Interface swaps in a nanobody designed against ribosomal protein bS6

The target is small ribosomal subunit protein bS6 from Thermodesulfobacteriota.

Target sequence: MRRYETIYILRPTMSENEITAVIENTNTILGTEGGQMISLDKWGVRTLAYEIKKETLGYYVYCDYACDPDNVIEMERRFRIDDSVMKYMTVKLEESIDEEGIVSARGEYEAAAIAAAKRAAEASDQEEDLDEDDTLDDDDVEND

Starting nanobody, numbered sequentially along its chain: EVQLVESGGGLVQAGGSLRLSCVASGITPGIIYMAWYRQPPGNERDWVATIKDGYISYADSVKGRFTVSRDNAKNTLYLQMNSLEPEDTATYYCWDYGGMIWGQGTLVTVSS

Modelled complex:
Amino acid sequence: MRRYETIYILRPTMSENEITAVIENTNTILGTEGGQMISLDKWGVRTLAYEIKKETLGYYVYCDYACDPDNVIEMERRFRIDDSVMKYMTVKLEESIDEEGIVSARGEYEAAAIAAAKRAAEASDQEEDLDEDDTLDDDDVEND
Amino acid sequence: EVQLVESGGGLVQAGGSLRLSCVASGITPGIIYMAWYRQPPGNERDWVATIKDGYISYADSVKGRFTVSRDNAKNTLYLQMNSLEPEDTATYYCWDYGGMIWGQGTLVTVSS
Repeated sequence: MRRYETIYILRPTMSENEITAVIENTNTILGTEGGQMISLDKWGVRTLAYEIKKETLGYYVYCDYACDPDNVIEMERRFRIDDSVMKYMTVKLEESIDEEGIVSARGEYEAAAIAAAKRAAEASDQEEDLDEDDTLDDDDVEND
Repeated sequence: EVQLVESGGGLVQAGGSLRLSCVASGITPGIIYMAWYRQPPGNERDWVATIKDGYISYADSVKGRFTVSRDNAKNTLYLQMNSLEPEDTATYYCWDYGGMIWGQGTLVTVSS
């Protein structure tokens, strides 16, 4: 399987239920024939760098996944005909990834989430050093 | 108008180092996540590294040799490249996920 990342932008006026439906359908397509999600991140409504289909805002979805190239072709076909998808882009991250690689990539996302939670917890403490250090990311967490 | 401008490329001997910069100009309200890609002569554009809110990931071929950083006050993405090999010869591109735009690229040539 190849590793890809896709970012897609949905219309900003969609309800939470409508957004969830598009995400779940997309994940189903990508999961075909043993495809696996590595990370999915809903970035939410953001101001666009330029107007798209008369909109200045968009709901961003990011996903990192491993699948057969045919799954990407079908997902992008669906995006092209779905009026709720304003723009999308897929980029290949790795030509080949196995199950060990997928587990490792998921672990990197988990380590990043732990580091972010530690920074949030430290920021709630009354220690003065937290105000000066905007770069607490990779030094706070040991990977397995 | 949003633009990405890479700089810092050049000719370097194998084992050497270079630091690339990517400066974002114009209005970039959706620039949260950025990446470096490279295109070797006659080949497809390959992923090098991505930086997303506190998360940095690297392609296996550059792990341990390349380091990404970002200066948010200057809207600048950096790529520190150490222990360069001839296989690192490519045009290096900056990518902005929010705007889905590429920079113009900066050429790096690593000689043996």

All structures here are computed rather than measured, so every effect on binding is a prediction.

In round 1, Gly98Phe in the binder's CDR3 is predicted to be beneficial and becomes the running best. Glycine offers only a backbone hydrogen bond to target Tyr60. Phenylalanine keeps that bond and lays its ring against target Trp43, Arg46 and Tyr60, while binder Met100 gains contact with target Met89. Covering this partly aromatic surface probably accounts for the gain.

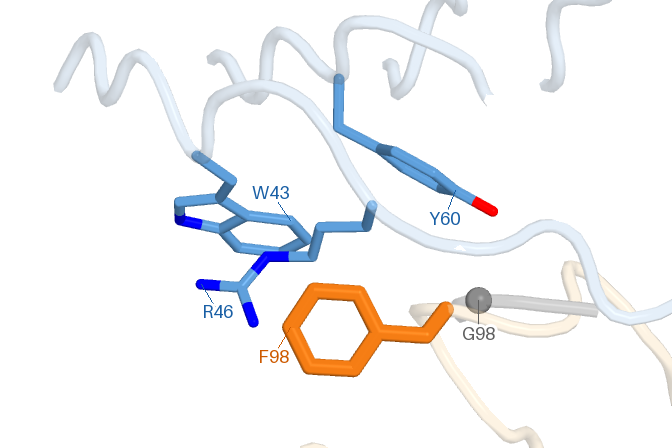
Gly98Phe, with the old residue in gray, the new side chain in orange and target Trp43, Arg46 and Tyr60 in blue. These views use one predicted model apiece and draw its polar contacts as dashes; some don't hold up in repeat predictions, and the text doesn't count them.

Round 2 tries Asp53Asn/Tyr55Phe/Phe98Met/Ile101Val, which is predicted to be neutral and is not kept. In CDR2, position 53 loses a backbone hydrogen bond to target Arg119, and Phe55 stays against the target helix without tyrosine's hydrogen bond to Glu108. Binder Met98 reaches the same residues as phenylalanine, suggesting that a ring is optional there, and Val101 gives up only a faint contact with target Tyr50.

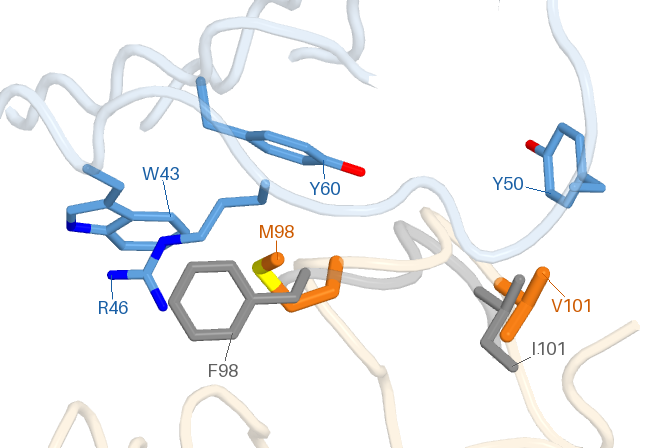
Phe98Met and Ile101Val beside target Trp43, Arg46, Tyr50 and Tyr60.

Lys52Tyr/Trp95Ile/Tyr97Glu/Met100Tyr, in round 3, is expected to hurt greatly and is discarded. Binder Met100 had lain among target Ile7, Ile9, Lys87, Tyr88 and Met89, whereas tyrosine only grazes Tyr50 and Lys87. Ile95 loses target Met89, and Glu97 replaces a hydrogen-bond partner of target Glu5 with a like charge. The binder shifts, plausibly because its hydrophobic footing is disturbed, but no single swap can be blamed.

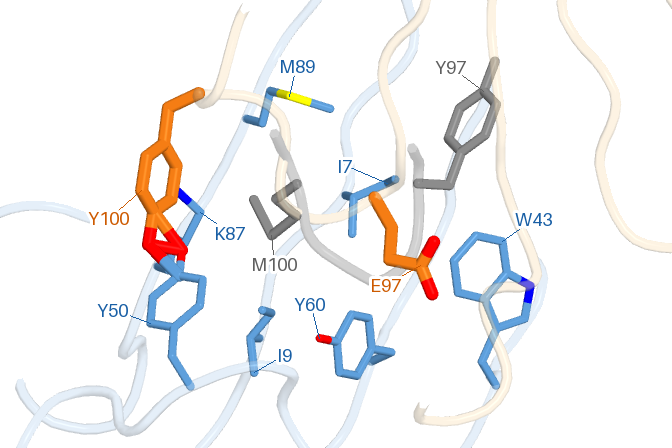
Tyr97Glu and Met100Tyr with target Ile7, Ile9, Trp43, Tyr50, Tyr60, Lys87 and Met89.

Round 4 introduces Ser57Asp alone, and it is predicted to be deleterious. This CDR2 serine lies just within reach of target Glu108. Aspartate puts a negative charge beside that glutamate, so repulsion is the likely cost, and serine stays.

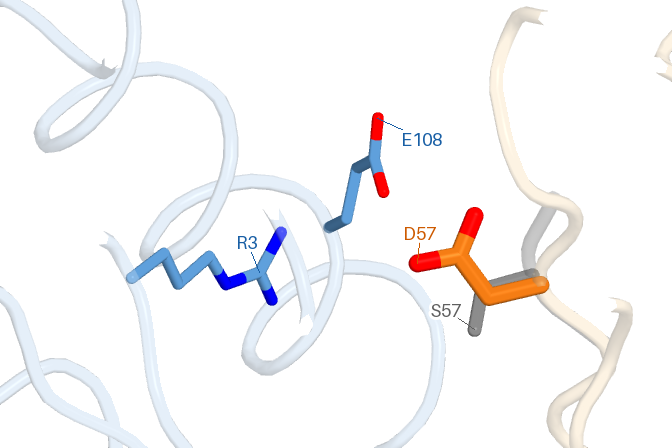
Ser57Asp near target Arg3 and Glu108.

In round 5, Lys52Val/Ser57His/Phe98Leu/Met100Tyr is predicted to be strongly deleterious, leaving the running best unchanged. The nanobody docks differently, with its His57 hydrogen bonding to target Glu5 and its Leu98 backbone bonding to target Lys87 instead of Tyr60. Of the target patch that methionine covered, Tyr100 retains only Met89. Met100Tyr again accompanies a displaced binder, which casts suspicion on it without isolating it.

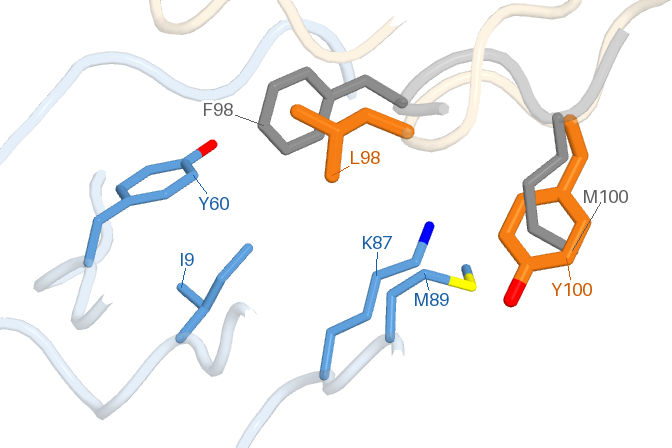
Met100Tyr and Phe98Leu, with the old binder laid onto the new pose, near target Ile9, Tyr60, Lys87 and Met89.

The CDR3 pair of round 6, Tyr97Leu/Gly99Ala, is expected to help and joins the running best. Leu97 keeps contact with target Ile7 but gives up tyrosine's hydrogen bond to Glu5 and its packing against Trp43 and Tyr62. Ala99 makes a backbone hydrogen bond to target Tyr50, which glycine only brushed in the previous running best, and binder Trp95 picks up target Val91. Alanine may steady the loop, though with so much contact lost at position 97, the gain is not fully explained.

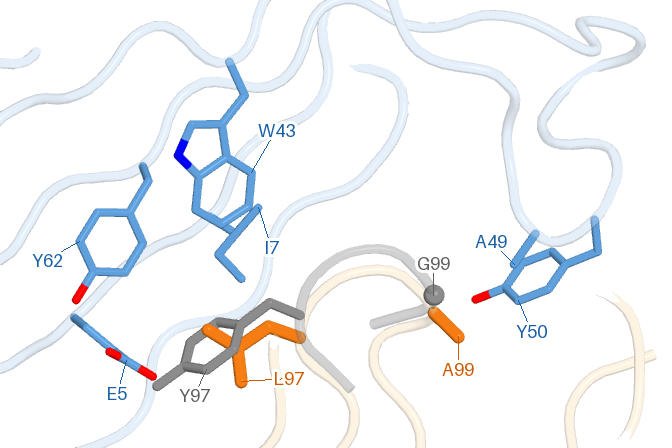
Tyr97Leu and Gly99Ala among target Glu5, Ile7, Trp43, Ala49, Tyr50 and Tyr62.

Round 7 tests Lys52Ile in CDR2, which is expected to hurt and is dropped. Lysine lies along target Tyr62 and hydrogen bonds to both it and Tyr109, while isoleucine scarcely reaches Tyr62. The shorter, branched side chain seems to surrender the polar contacts without supplying packing in return. A hydrogen bond gained between binder Tyr37 and target Glu5 does not compensate.

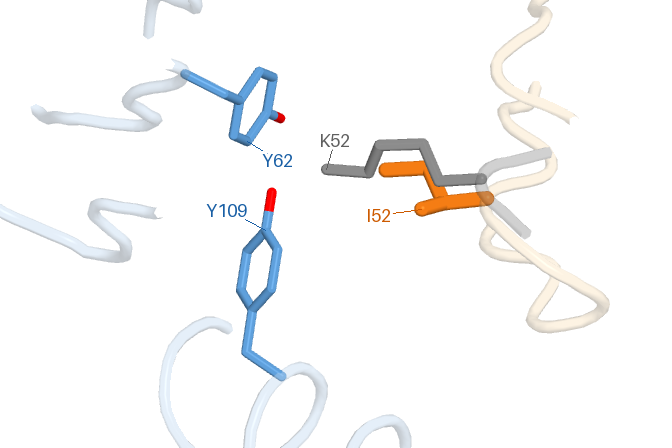
Lys52Ile facing target Tyr62 and Tyr109.

Tyr33His/Asp53Gly, in round 8, is predicted to be beneficial and is carried forward. His33 in CDR1 rests on target Trp43 as tyrosine did, and Gly53 loses only a marginal contact with target Arg119. The gains appear elsewhere: binder Ser57 now hydrogen bonds to target Glu108, and binder Val2 meets target Ala49. The benefit may therefore be indirect, arising from how the loops settle.

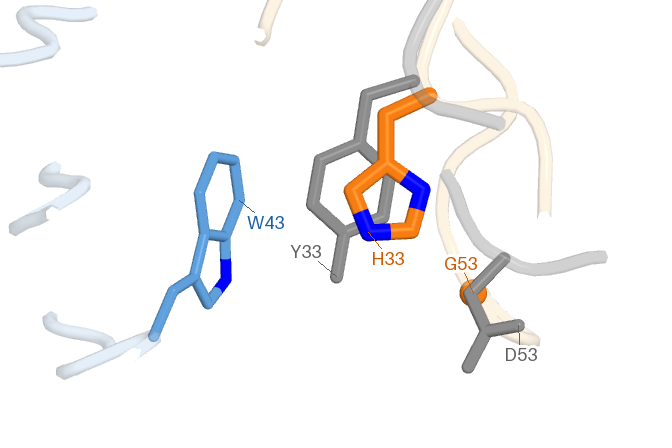
Tyr33His and Asp53Gly, shown with target Trp43.

Round 9 brings Pro29Asp/Ile32Glu/Lys52Met/Gly54Ala, a set that is expected to help and enters the running best. In CDR1, Asp29 forms a salt bridge with target Arg46 where proline had no lasting contact, while position 32 stays off the interface. Ala54 settles against target Ala112, which glycine only skimmed. Met52 loses lysine's hydrogen bond to target Tyr109 but still lies against both Tyr62 and Tyr109. Set beside isoleucine's result, this suggests that reach matters more than charge at position 52, although the swaps' separate contributions are unknown.

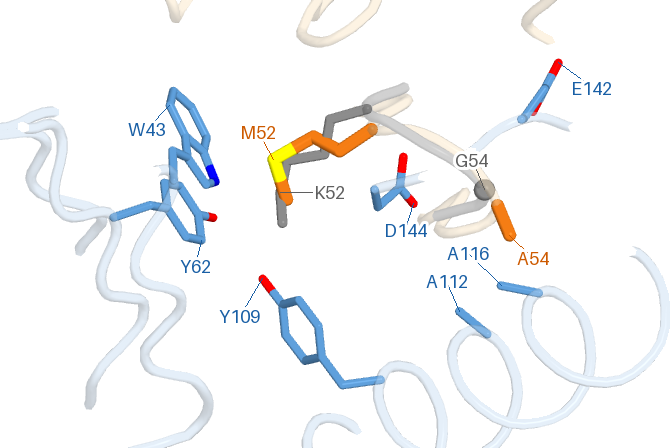
Lys52Met and Gly54Ala with target residues including Trp43, Tyr62, Tyr109, Ala112 and Ala116.

In round 10, Tyr55Thr/Ala99Leu is expected to hurt severely and is rejected. Thr55 still meets target Tyr109 and Ala112 but no longer covers Glu108. Leu99 touches target Ala49 and loses the backbone hydrogen bond to Tyr50. The binder's Asp29 salt bridge and Ser57 hydrogen bond also disappear. Shrinking position 55, crowding position 99, or both may unsettle the wider interface.

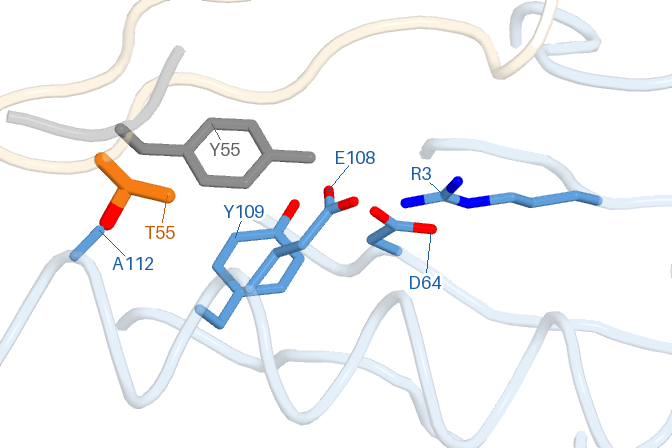
Tyr55Thr with target Arg3, Asp64, Glu108, Tyr109 and Ala112.

For Leu97Arg/Phe98Ile in round 11, the prediction is neutral, so the running best stands. Arg97 keeps leucine's contacts with target Ile7 and Tyr62, adds Trp43 and forms a salt bridge with Glu5. Ile98 trades target Leu48 and Ala49 for Trp43. The new charge pair brings no net advantage, perhaps because partly burying an arginine costs about as much as it returns.

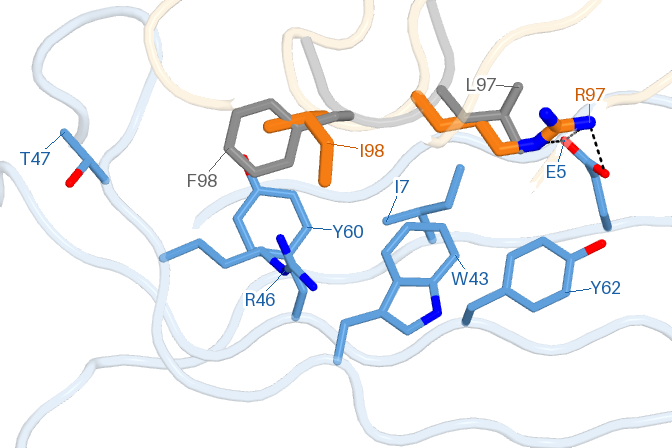
Leu97Arg and Phe98Ile amid target Glu5, Ile7, Trp43, Arg46, Thr47, Tyr60 and Tyr62.

Round 12 applies Phe98Leu/Met100Val, which is predicted to be deleterious and is set aside. Leu98 preserves the backbone hydrogen bond to target Tyr60 and contacts the same residues that isoleucine did. Val100 holds target Lys87 and Met89 but falls short of Ile7, Ile9 and Tyr88, making the shortened side chain at position 100 the likelier cause.

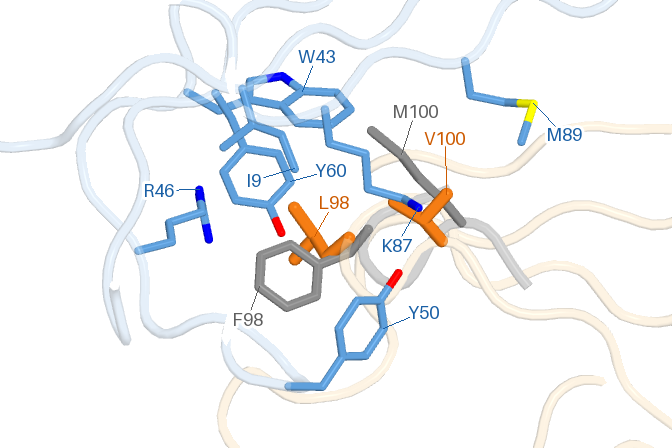
Phe98Leu and Met100Val with target Ile9, Trp43, Arg46, Tyr50, Tyr60, Lys87 and Met89.

Phe98Ile on its own, in round 13, is expected to make little difference, and phenylalanine is retained. Isoleucine again exchanges target Leu48 and Ala49 for Trp43 while keeping Arg46, Tyr60 and the backbone hydrogen bond. An aliphatic side chain apparently serves about as well as a ring here, which also implies that Leu97Arg is roughly neutral in round 11.

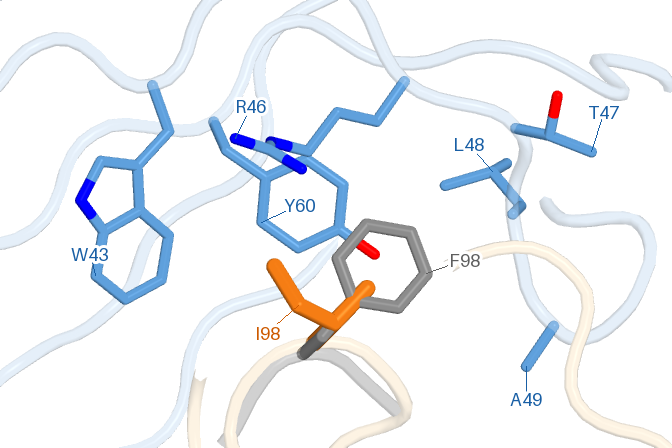
Phe98Ile against target Trp43, Arg46, Thr47, Leu48, Ala49 and Tyr60.

Round 14 combines Tyr55Ser/Leu97Phe/Phe98Tyr/Ala99Asp, which is predicted to be highly deleterious and is not adopted. Ser55 keeps only a glancing contact with Ala112 on the target helix, and Asp99 meets target Ala49 but loses the backbone bond to Tyr50. Binder Phe97 lies against target Glu5, Trp43 and Tyr62, and Tyr98 adds a hydrogen bond to target Arg46, without rescuing the design. The losses echo round 10, but positions 55 and 99 change together both times, so their effects cannot be separated.

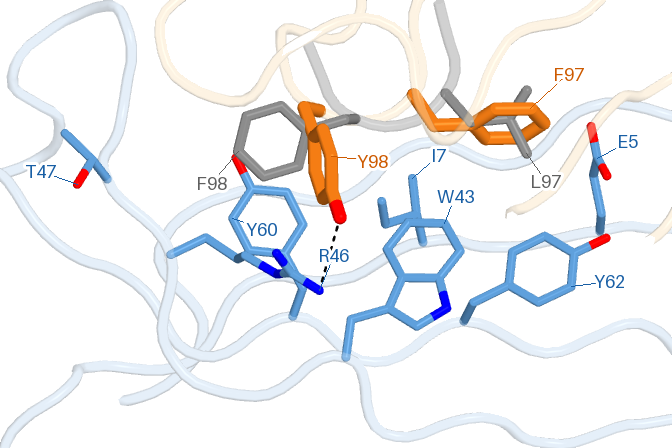
Leu97Phe and Phe98Tyr near target Glu5, Ile7, Trp43, Arg46, Thr47, Tyr60 and Tyr62.

In round 15, Thr28Ile/Met100Leu is predicted to be neutral and is not kept. Position 28 in CDR1 only skims target Thr47 and Leu48 with either side chain. Leu100 loses target Ile9 and Tyr88 but holds Lys87, Met89 and, unlike valine, Ile7. That extra reach may be why it can stand in for methionine.

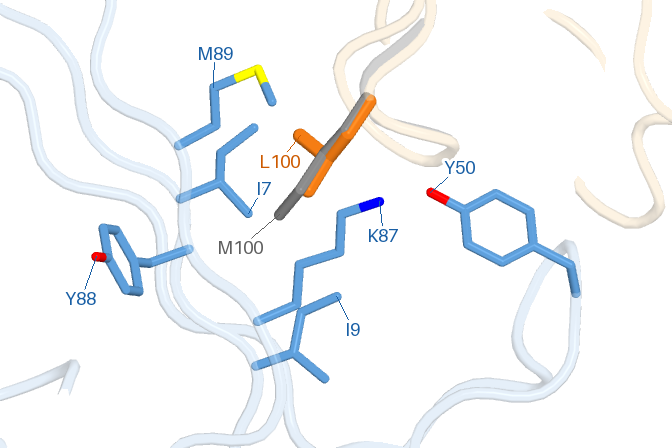
Met100Leu with target Ile7, Ile9, Tyr50, Lys87, Tyr88 and Met89.

The overall best is the design from round 9, carrying Pro29Asp/Ile32Glu/Tyr33His/Lys52Met/Asp53Gly/Gly54Ala/Tyr97Leu/Gly98Phe/Gly99Ala. It is predicted to bind far better than the starting nanobody, and its interface is modelled with confidence.

Final sequence: EVQLVESGGGLVQAGGSLRLSCVASGITDGIEHMAWYRQPPGNERDWVATIMGAYISYADSVKGRFTVSRDNAKNTLYLQMNSLEPEDTATYYCWDLFAMIWGQGTLVTVSS

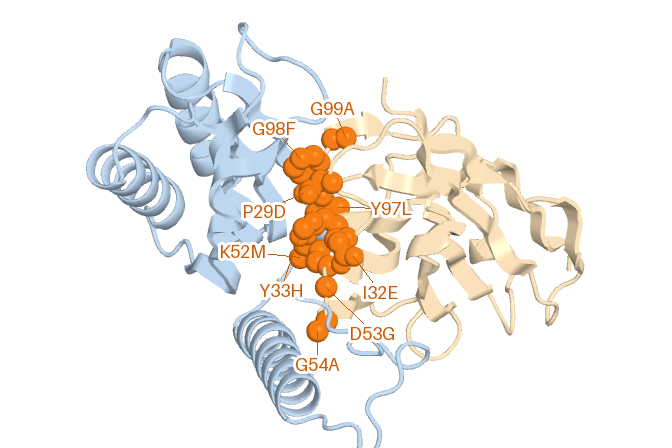
The final complex, with the target in pale blue, the binder in pale orange and side chains that differ from the start as orange spheres.

The predictions favor a binder whose CDR3 covers the target's strands with hydrophobic side chains and adds backbone hydrogen bonds to target Tyr50 and Tyr60. Binder position 98 calls for a sizeable nonpolar residue against target Arg46 and Tyr60, with phenylalanine and isoleucine comparable. Position 100 suits methionine or leucine, able to span target Ile7, Lys87 and Met89, and position 99 does best with alanine. Position 97 accepts leucine or arginine, while Trp95 covers target Met89 and Val91.

Around this core, the favored design has a long, unbranched Met52 against target Tyr62 and Tyr109, Ala54 and an aromatic residue at 55 on the target helix, and an uncharged Ser57 beside target Glu108. In CDR1, His33 rests on target Trp43 and Asp29 pairs with target Arg46, though neither is tested alone. Single swaps argue against aspartate at binder position 57, isoleucine at 52 and glycine at 98. With less certainty, because they come in combinations, the predictions also disfavor tyrosine or valine at 100, small polar residues at 55, and leucine or aspartate at 99.